# Designing a helical minibinder for a single-strand DNA-binding protein

A tryptophan on a β-strand is the landmark of this site on a single-strand DNA-binding protein from Bacillaceae. Phenylalanines, a leucine, several arginines and the chain's N-terminal methionine share the surface with it.

Target sequence: MQSFTAVGRLTKEPNLVYSGDKARCEMVLAVEDRERNRTDFFPAVAWHQQAVNCANYLVKGQEVAIIGKWRSSNYTKNGQPMTRLEVEIESIKFLQAPKAR

Starting design, a 91-residue minibinder: SLQMKLVSLVERWIKASNRYDEVVKSEGEEAIRELKEIVEELKSIKAEVEDLIEEMKDEGASEMLDGMANFFLTTVNSSLRQVEEEIRRRQ

Predicted complex (target, then binder):
Amino acid sequence: MQSFTAVGRLTKEPNLVYSGDKARCEMVLAVEDRERNRTDFFPAVAWHQQAVNCANYLVKGQEVAIIGKWRSSNYTKNGQPMTRLEVEIESIKFLQAPKAR
Amino acid sequence: SLQMKLVSLVERWIKASNRYDEVVKSEGEEAIRELKEIVEELKSIKAEVEDLIEEMKDEGASEMLDGMANFFLTTVNSSLRQVEEEIRRRQ
């Protein structure tokens, strides 16, 4: 069925971690919602070689176009099992780089 | 919790999406019946997401959670259009 599709920018540096042999790159995207005049925030994840590429080339403020899927993910907080929503990235295109400061 | 209600609706949508991907591999009246069942599940999900968004306004949900719910609603609406169009193509 249909994908998650958005243009957004990174709110912070991407976080590369490993789950066994699998590379996982975590990020949070700011996506403008022009219909509601607001910015929405989406946890997003890339895997494998794409994760390594994201970690190597993405920086805070980088604009990207993504196609991905809605996913739930489990994690532990203070010893308690938790669940969160995230977007699993299928494809990503690097757009406008952040302004130099 | 509002977050857990949204998670549950997304998981239902994921199941519906996976079911759709399998059903469209088949032809015939049974496939059309299954597509119509998927439409009814998506309509149910849509109504519950709409109710959840109203609950979020009343309870003052975080901007992040509200944004995710509203974006998810657009996903559900697009899913409905896609499945309904597929049924029309087969009839």
């Amino acid at each position: 069925m249909q994908s998650f599709t958005a243009v957004g920018r990174l709110t912070k540096e991407p976080n590369l971690v490993y789950s066994g042999d699998k590379a996982r790159c975590e990020m949070v995207l700011a996506v403008e919602d022009r219909e509601r005049n607001r910015t929405d925030f989406f946890p997003a994840v890339a895997w494998h070689q794409q994760a390594v590429n994201c970690a190597n080339y993405l920086v805070k403020g980088q604009e990207v176009a993504i196609i991905g899927k809605w996913r739930s993910s489990n994690y532990t907080k203070n010893g308690q099992p938790m669940t969160r929503l995230e977007v699993e990235i299928e494809s990503i295109k690097f757009l406008q780089a952040p302004k130099a400061r | 919790s509002l977050q857990m209600k949204l998670v549950s609706l997304v998981e239902r949508w994921i199941k519906a999406s996976n079911r759709y991907d399998e059903v469209v591999k088949s032809e015939g009246e049974e496939a059309i019946r299954e597509l119509k069942e998927i439409v009814e599940e998506l309509k149910s999900i849509k109504a519950e997401v709409e109710d959840l968004i109203e609950e979020m306004k009343d309870e003052g949900a975080s901007e992040m959670l509200d944004g995710m719910a509203n974006f998810f609603l657009t996903t559900v609406n697009s899913s409905l259009r896609q499945v309904e169009e597929e049924i029309r193509r087969r009839q």

All structures and effects on binding described here are computed, not measured.

At the start, binder helix 1 runs from target Thr83 and Leu85 to the loop carrying target Met1. Helix 3 passes target Arg36, Arg38, Phe42 and Trp70 before it too reaches Met1. Each mutant is made from, and compared with, the best design so far, called the working design.

## Helix 3, from target Arg38 to Met1

The first mutant combines Glu63Leu and Ser79Glu. Binder Glu63 hydrogen-bonds through its backbone to target Arg38, while binder Ser79 rests against target Met1. The pair comes out behind in the prediction and is dropped. The model cannot place this mutant reliably on the target, so there are no new contacts to interpret. A long, charged glutamate may fit poorly where serine sat, but either substitution could be responsible.

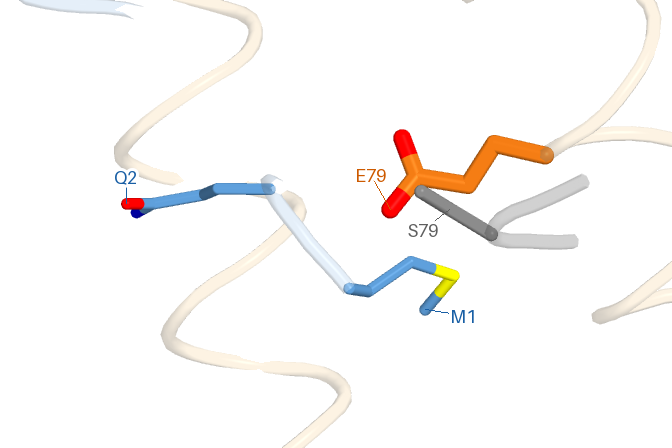
Ser79Glu near target Met1 and Gln2, with the old side chain in gray, the new one in orange and target residues in blue. Dashes in these pictures mark polar contacts in a single prediction; the description keeps to bonds found in a majority of the models.

Phe72Leu replaces a binder ring that lies against target Trp70. The mutant is less likely to bind, by the model, and phenylalanine stays. Again no dependable complex emerges. Leucine is hydrophobic too, so the loss may reflect its smaller surface for meeting the broad indole ring.

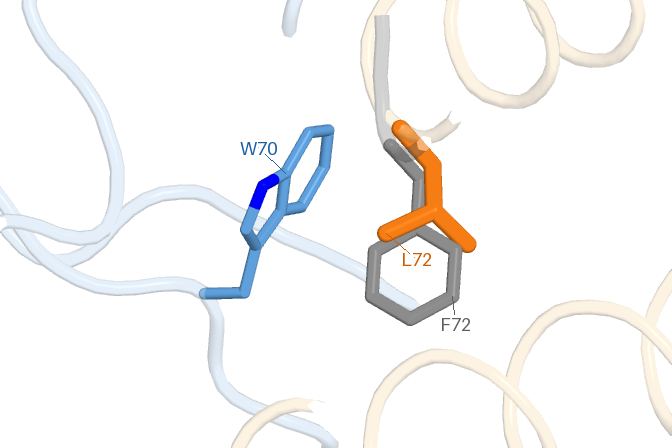
Phe72Leu beside target Trp70.

Farther along the helix, Gln82Glu turns an amide touching target Met1 into an acid. The modelled interaction gets stronger, and Glu82 enters the working design. It touches Met1 just as glutamine did, so the contacts do not explain the gain. Attraction to the target's positively charged amino terminus is one possibility.

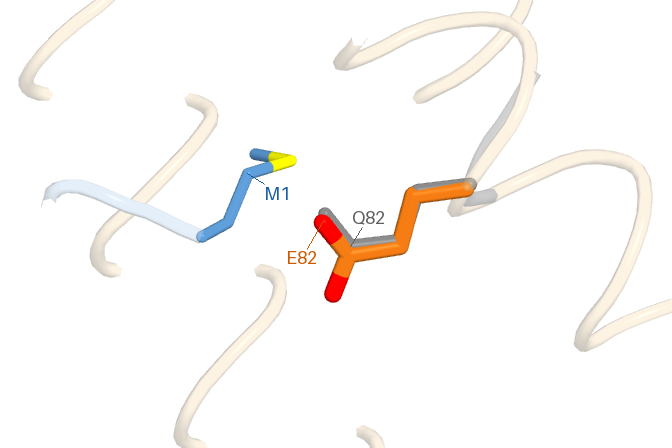
Gln82Glu at target Met1, with the old binder superimposed on the new pose.

Glu82Val then exchanges that Met1 neighbour for a short, branched side chain. This mutant ranks worse, so glutamate is kept. Valine makes no lasting contact with the target, suggesting that hydrophobicity is of little use here without the length to reach the methionine.

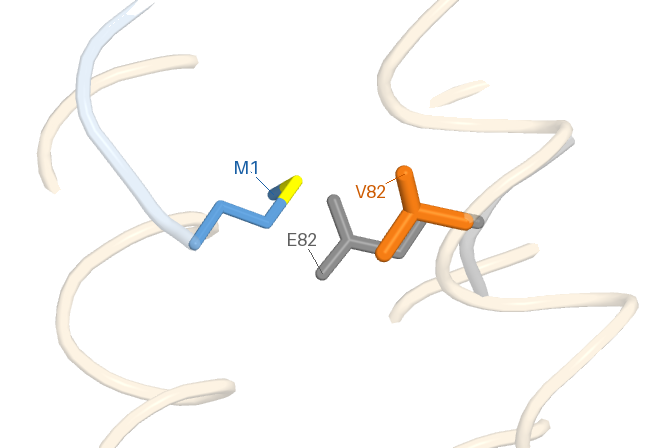
Glu82Val and target Met1.

## Helix 1 against the target's strands

Gln3Tyr alters a residue near the binder's N-terminus that hydrogen-bonds to the backbone of target Thr83. The result is expected to be a stronger binder and becomes the working design. Tyr3 bonds to the backbone of target Leu85 instead and also leans against that leucine. Tyrosine probably suits this spot because it offers both a hydrogen-bonding group and a broad nonpolar face.

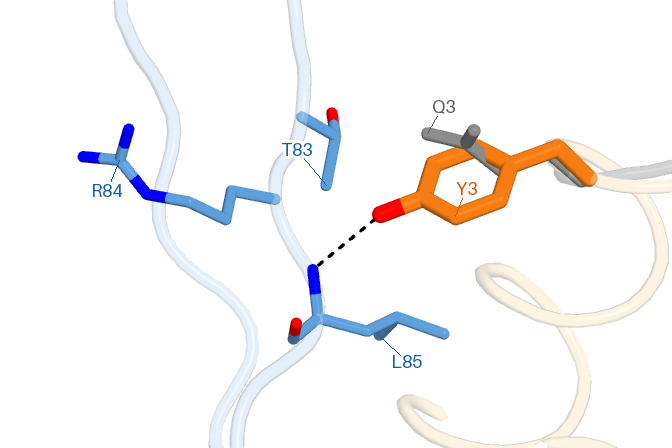
Gln3Tyr alongside target Thr83, Arg84 and Leu85.

Ile14Leu moves the branch point of a binder side chain that meets target Arg71. The prediction is essentially unchanged, and the working design retains isoleucine. Leucine meets the same arginine, so the two isomers appear to do the same job.

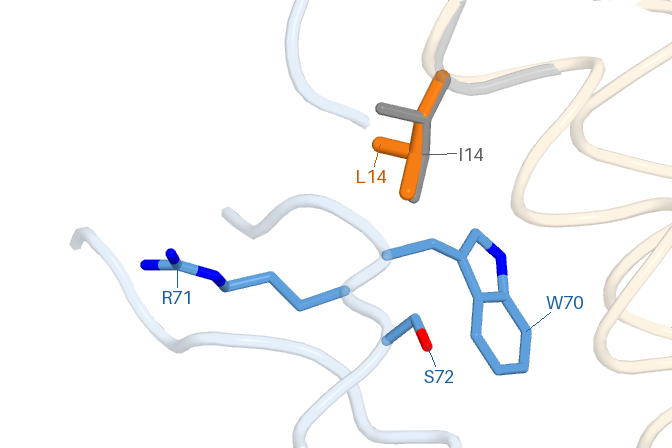
Ile14Leu near target Trp70, Arg71 and Ser72.

Tyr3Ile puts an aliphatic side chain in place of the tyrosine that lies on target Leu85 and bonds to its backbone. The modelled interaction gets much weaker, and Tyr3 stays. Isoleucine only grazes Leu85, and a backbone hydrogen bond between binder Met68 and target Phe41 disappears as well. Nonpolar character alone seems insufficient: glutamine and tyrosine both have a reach and a polar tip that isoleucine lacks.

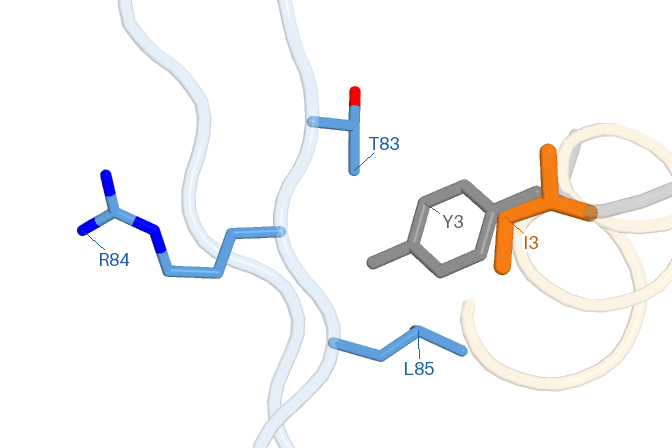
Tyr3Ile alongside target Thr83, Arg84 and Leu85.

## The aromatic patch and the N-terminal loop

Phe71Leu and Ser79Gly arrive together on helix 3. Binder Phe71 sits among target Phe4, Ala6, Phe42 and Trp70, and binder Ser79 touches target Met1. This mutant comes out ahead in the prediction, and both substitutions are carried forward. Leu71 keeps the aromatic partners and trades target Ala6 for Val31 and Asp40, while Gly79 hardly reaches Met1.

Elsewhere, binder Met68 settles against target Phe42, binder Asn70 leaves target Arg38, and binder Asp66 comes close to the like-charged target Asp40. Leucine may fit the patch more comfortably, or glycine may make room for the loop, but their contributions cannot be separated.

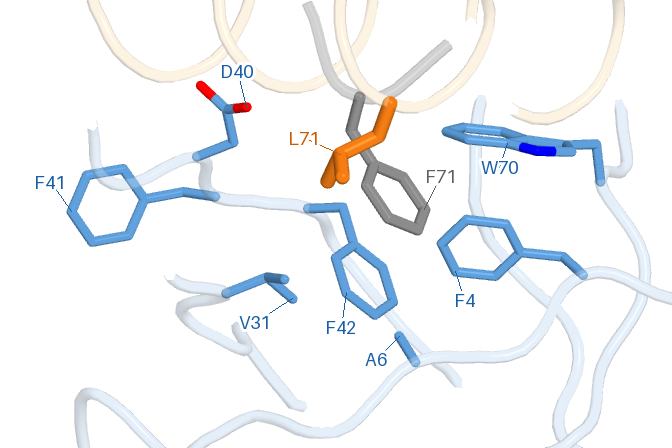
Phe71Leu among target Phe4, Ala6, Val31, Asp40, Phe41, Phe42 and Trp70.

On helix 1, Asp21Phe replaces a residue that hydrogen-bonds to the backbone of target Met1. By the model, binding becomes less likely, so aspartate remains. Phe21 finds no steady partner, and the backbone bond between binder Met68 and target Phe41 is lost. The likely problem is that a phenyl ring cannot stand in for a carboxylate as a hydrogen-bond acceptor.

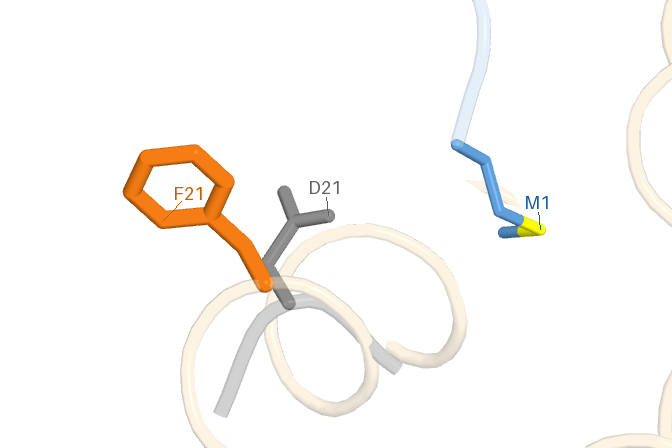
Asp21Phe and target Met1.

Leu42Gly removes a side chain on binder helix 2 that touches target Met1. The mutant ranks about level with the working design and is not adopted. Gly42 has no stable target contact, but binder Trp13 gains a hydrogen bond to the Met1 backbone, binder Ile38 reaches Met1, and binder Ser17 meets target Gln2. Meanwhile, binder Asp21 loses its bond to Met1, Glu82 its packing there, and Met68 its bond to target Phe41. The loop seems able to resettle, with gains roughly offsetting losses.

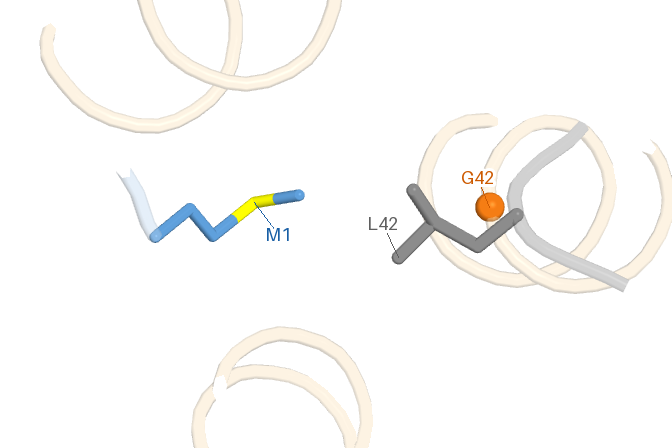
Leu42Gly and target Met1.

Leu71Tyr and Phe72Trp enlarge adjacent binder residues. Leu71 contacts target Phe4, Val31, Asp40, Phe42 and Trp70, and Phe72 shares that tryptophan. The double mutant falls far behind in the prediction and is set aside. No trustworthy bound arrangement is found. The larger rings may overcrowd the patch, although neither can be blamed individually.

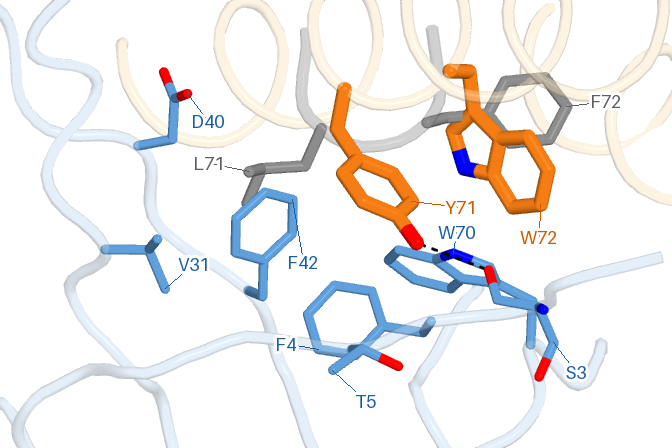
Leu71Tyr and Phe72Trp with target residues including Phe4, Val31, Asp40, Phe42 and Trp70.

Gly79Gln adds a long polar side chain where the binder only brushes target Met1. This mutant is expected to be a much weaker binder, so glycine stays. Gln79 lies against target Gln2 and bonds to its backbone. Binder Trp13 and Ser17 also engage Gln2, and binder Ile14 reaches Met1, but that methionine loses its packing with binder Tyr20, Leu42 and Glu82.

Glutamine probably pushes the loop out of its seat, a reading consistent with the earlier mutant containing Ser79Glu. A new hydrogen bond always has to be weighed against what it displaces.

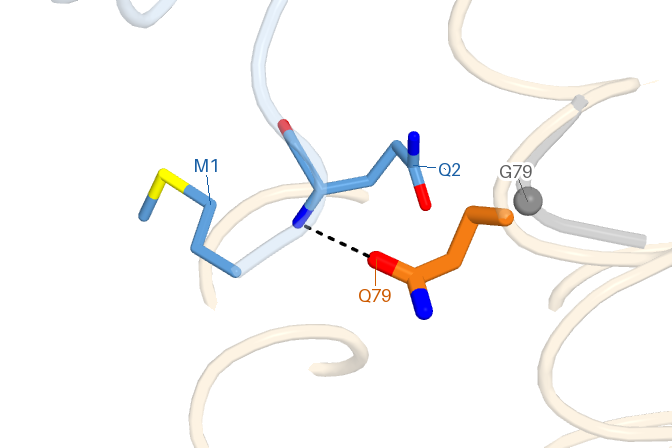
Gly79Gln beside target Met1 and Gln2.

## Across the face, from target Leu85 to Met1

Val10Arg changes a helix 1 residue that rests on target Leu85. It ranks far worse, and the working design keeps valine. The model gives no reliable placement, so the explanation rests on chemistry alone: a long, charged arginine is probably hard to bury where a compact hydrophobic group met a leucine.

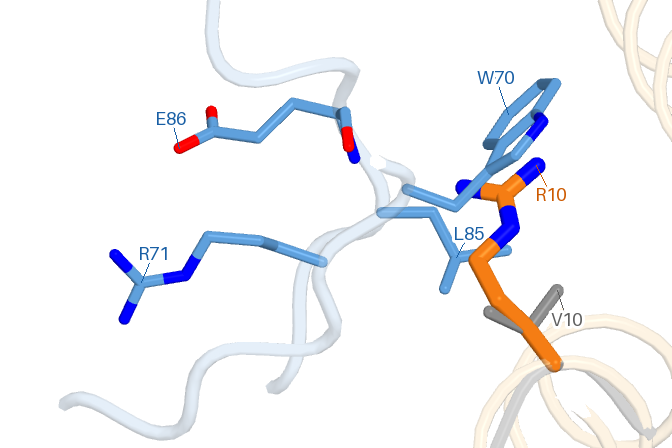
Val10Arg overlaid on the working design's pose, near target Trp70, Arg71, Leu85 and Glu86.

Another mutant pairs Arg19His with Phe72Ala. Binder Arg19, on helix 1, has no persistent target contact, whereas binder Phe72 lies against target Trp70. The modelled interaction gets weaker, and neither substitution is kept. His19 likewise finds no partner, and Ala72 scarcely meets Trp70. Binder Val10 now touches that tryptophan, but binder Leu71 loses both it and target Phe4. The missing ring is the likelier cause, given the result for Phe72Leu, though an effect of Arg19His is not excluded.

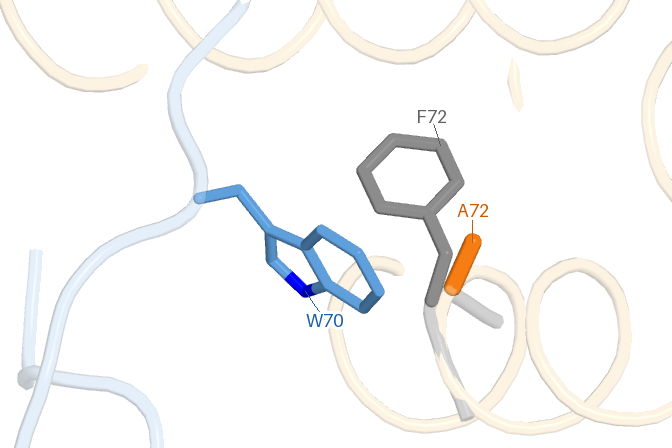
Phe72Ala beside target Trp70.

Glu82Trp replaces the binder glutamate that, in the current working design, touches target Met1 and bonds to the backbone of target Gln2. Predicted binding holds about steady, and glutamate is retained. Tryptophan keeps the Met1 contact without the hydrogen bond. A negative charge thus appears dispensable, perhaps because a large ring compensates with packing that valine could not supply.

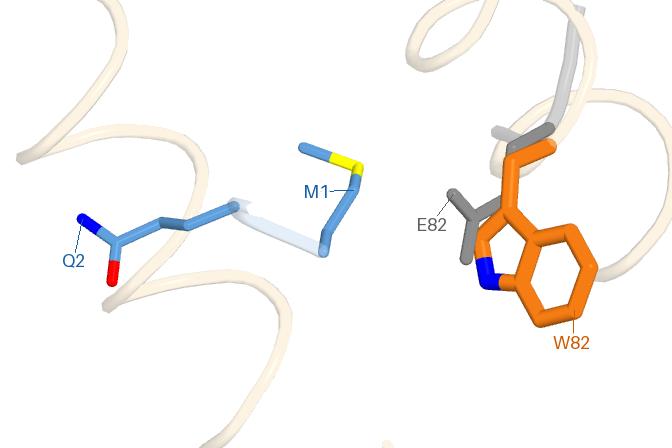
Glu82Trp near target Met1 and Gln2.

Leu71Asn places a polar amide of similar size where the binder's leucine meets target Phe4, Val31, Asp40, Phe42 and Trp70. The mutant is far less likely to bind, by the model, and leucine stays. Asn71 still touches the aromatic residues but not Val31 or Asp40. Binder Glu63 loses target Phe41, and binder Met64 loses target Val28 and Phe42. New contacts link binder Trp13 and Thr75 to target Ser3, and binder Met68 to target Trp70. These probably cannot repay the lost packing and the cost of stripping water from an amide in a nonpolar patch.

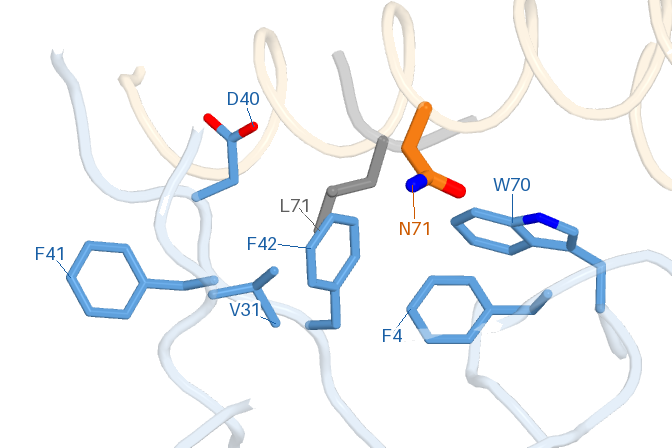
Leu71Asn among target Phe4, Val31, Asp40, Phe41, Phe42 and Trp70.

## The whole interface

The best design of the series carries Gln3Tyr, Phe71Leu, Ser79Gly and Gln82Glu. It ranks far better than the start, and its interface is predicted with confidence.

Final sequence: SLYMKLVSLVERWIKASNRYDEVVKSEGEEAIRELKEIVEELKSIKAEVEDLIEEMKDEGASEMLDGMANLFLTTVNSGLREVEEEIRRRQ

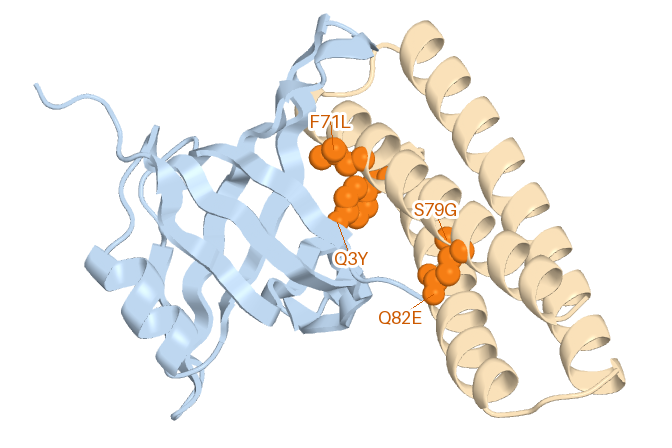
The final complex, with the target in pale blue, the binder in pale orange and side chains that differ from the start as orange spheres.

The predictions favor a binder that covers the target's aromatic patch with well-fitted hydrophobic side chains: leucine at binder position 71 and phenylalanine at 72. They disfavor a polar amide at 71, a smaller residue at 72, and enlarging both together. At target Leu85, they favor a tyrosine at binder position 3 that both packs and hydrogen-bonds, and a compact valine over a charged arginine at 10.

Around the target's N-terminal loop, the predictions favor a hydrogen-bond acceptor such as aspartate at binder position 21, a very small residue at 79, and a side chain at 82 that reaches Met1, with glutamate and tryptophan faring alike. Long side chains at 79 and a short one at 82 look best avoided. Binder positions 14 and 42 appear more forgiving, though each is tested with only one substitution.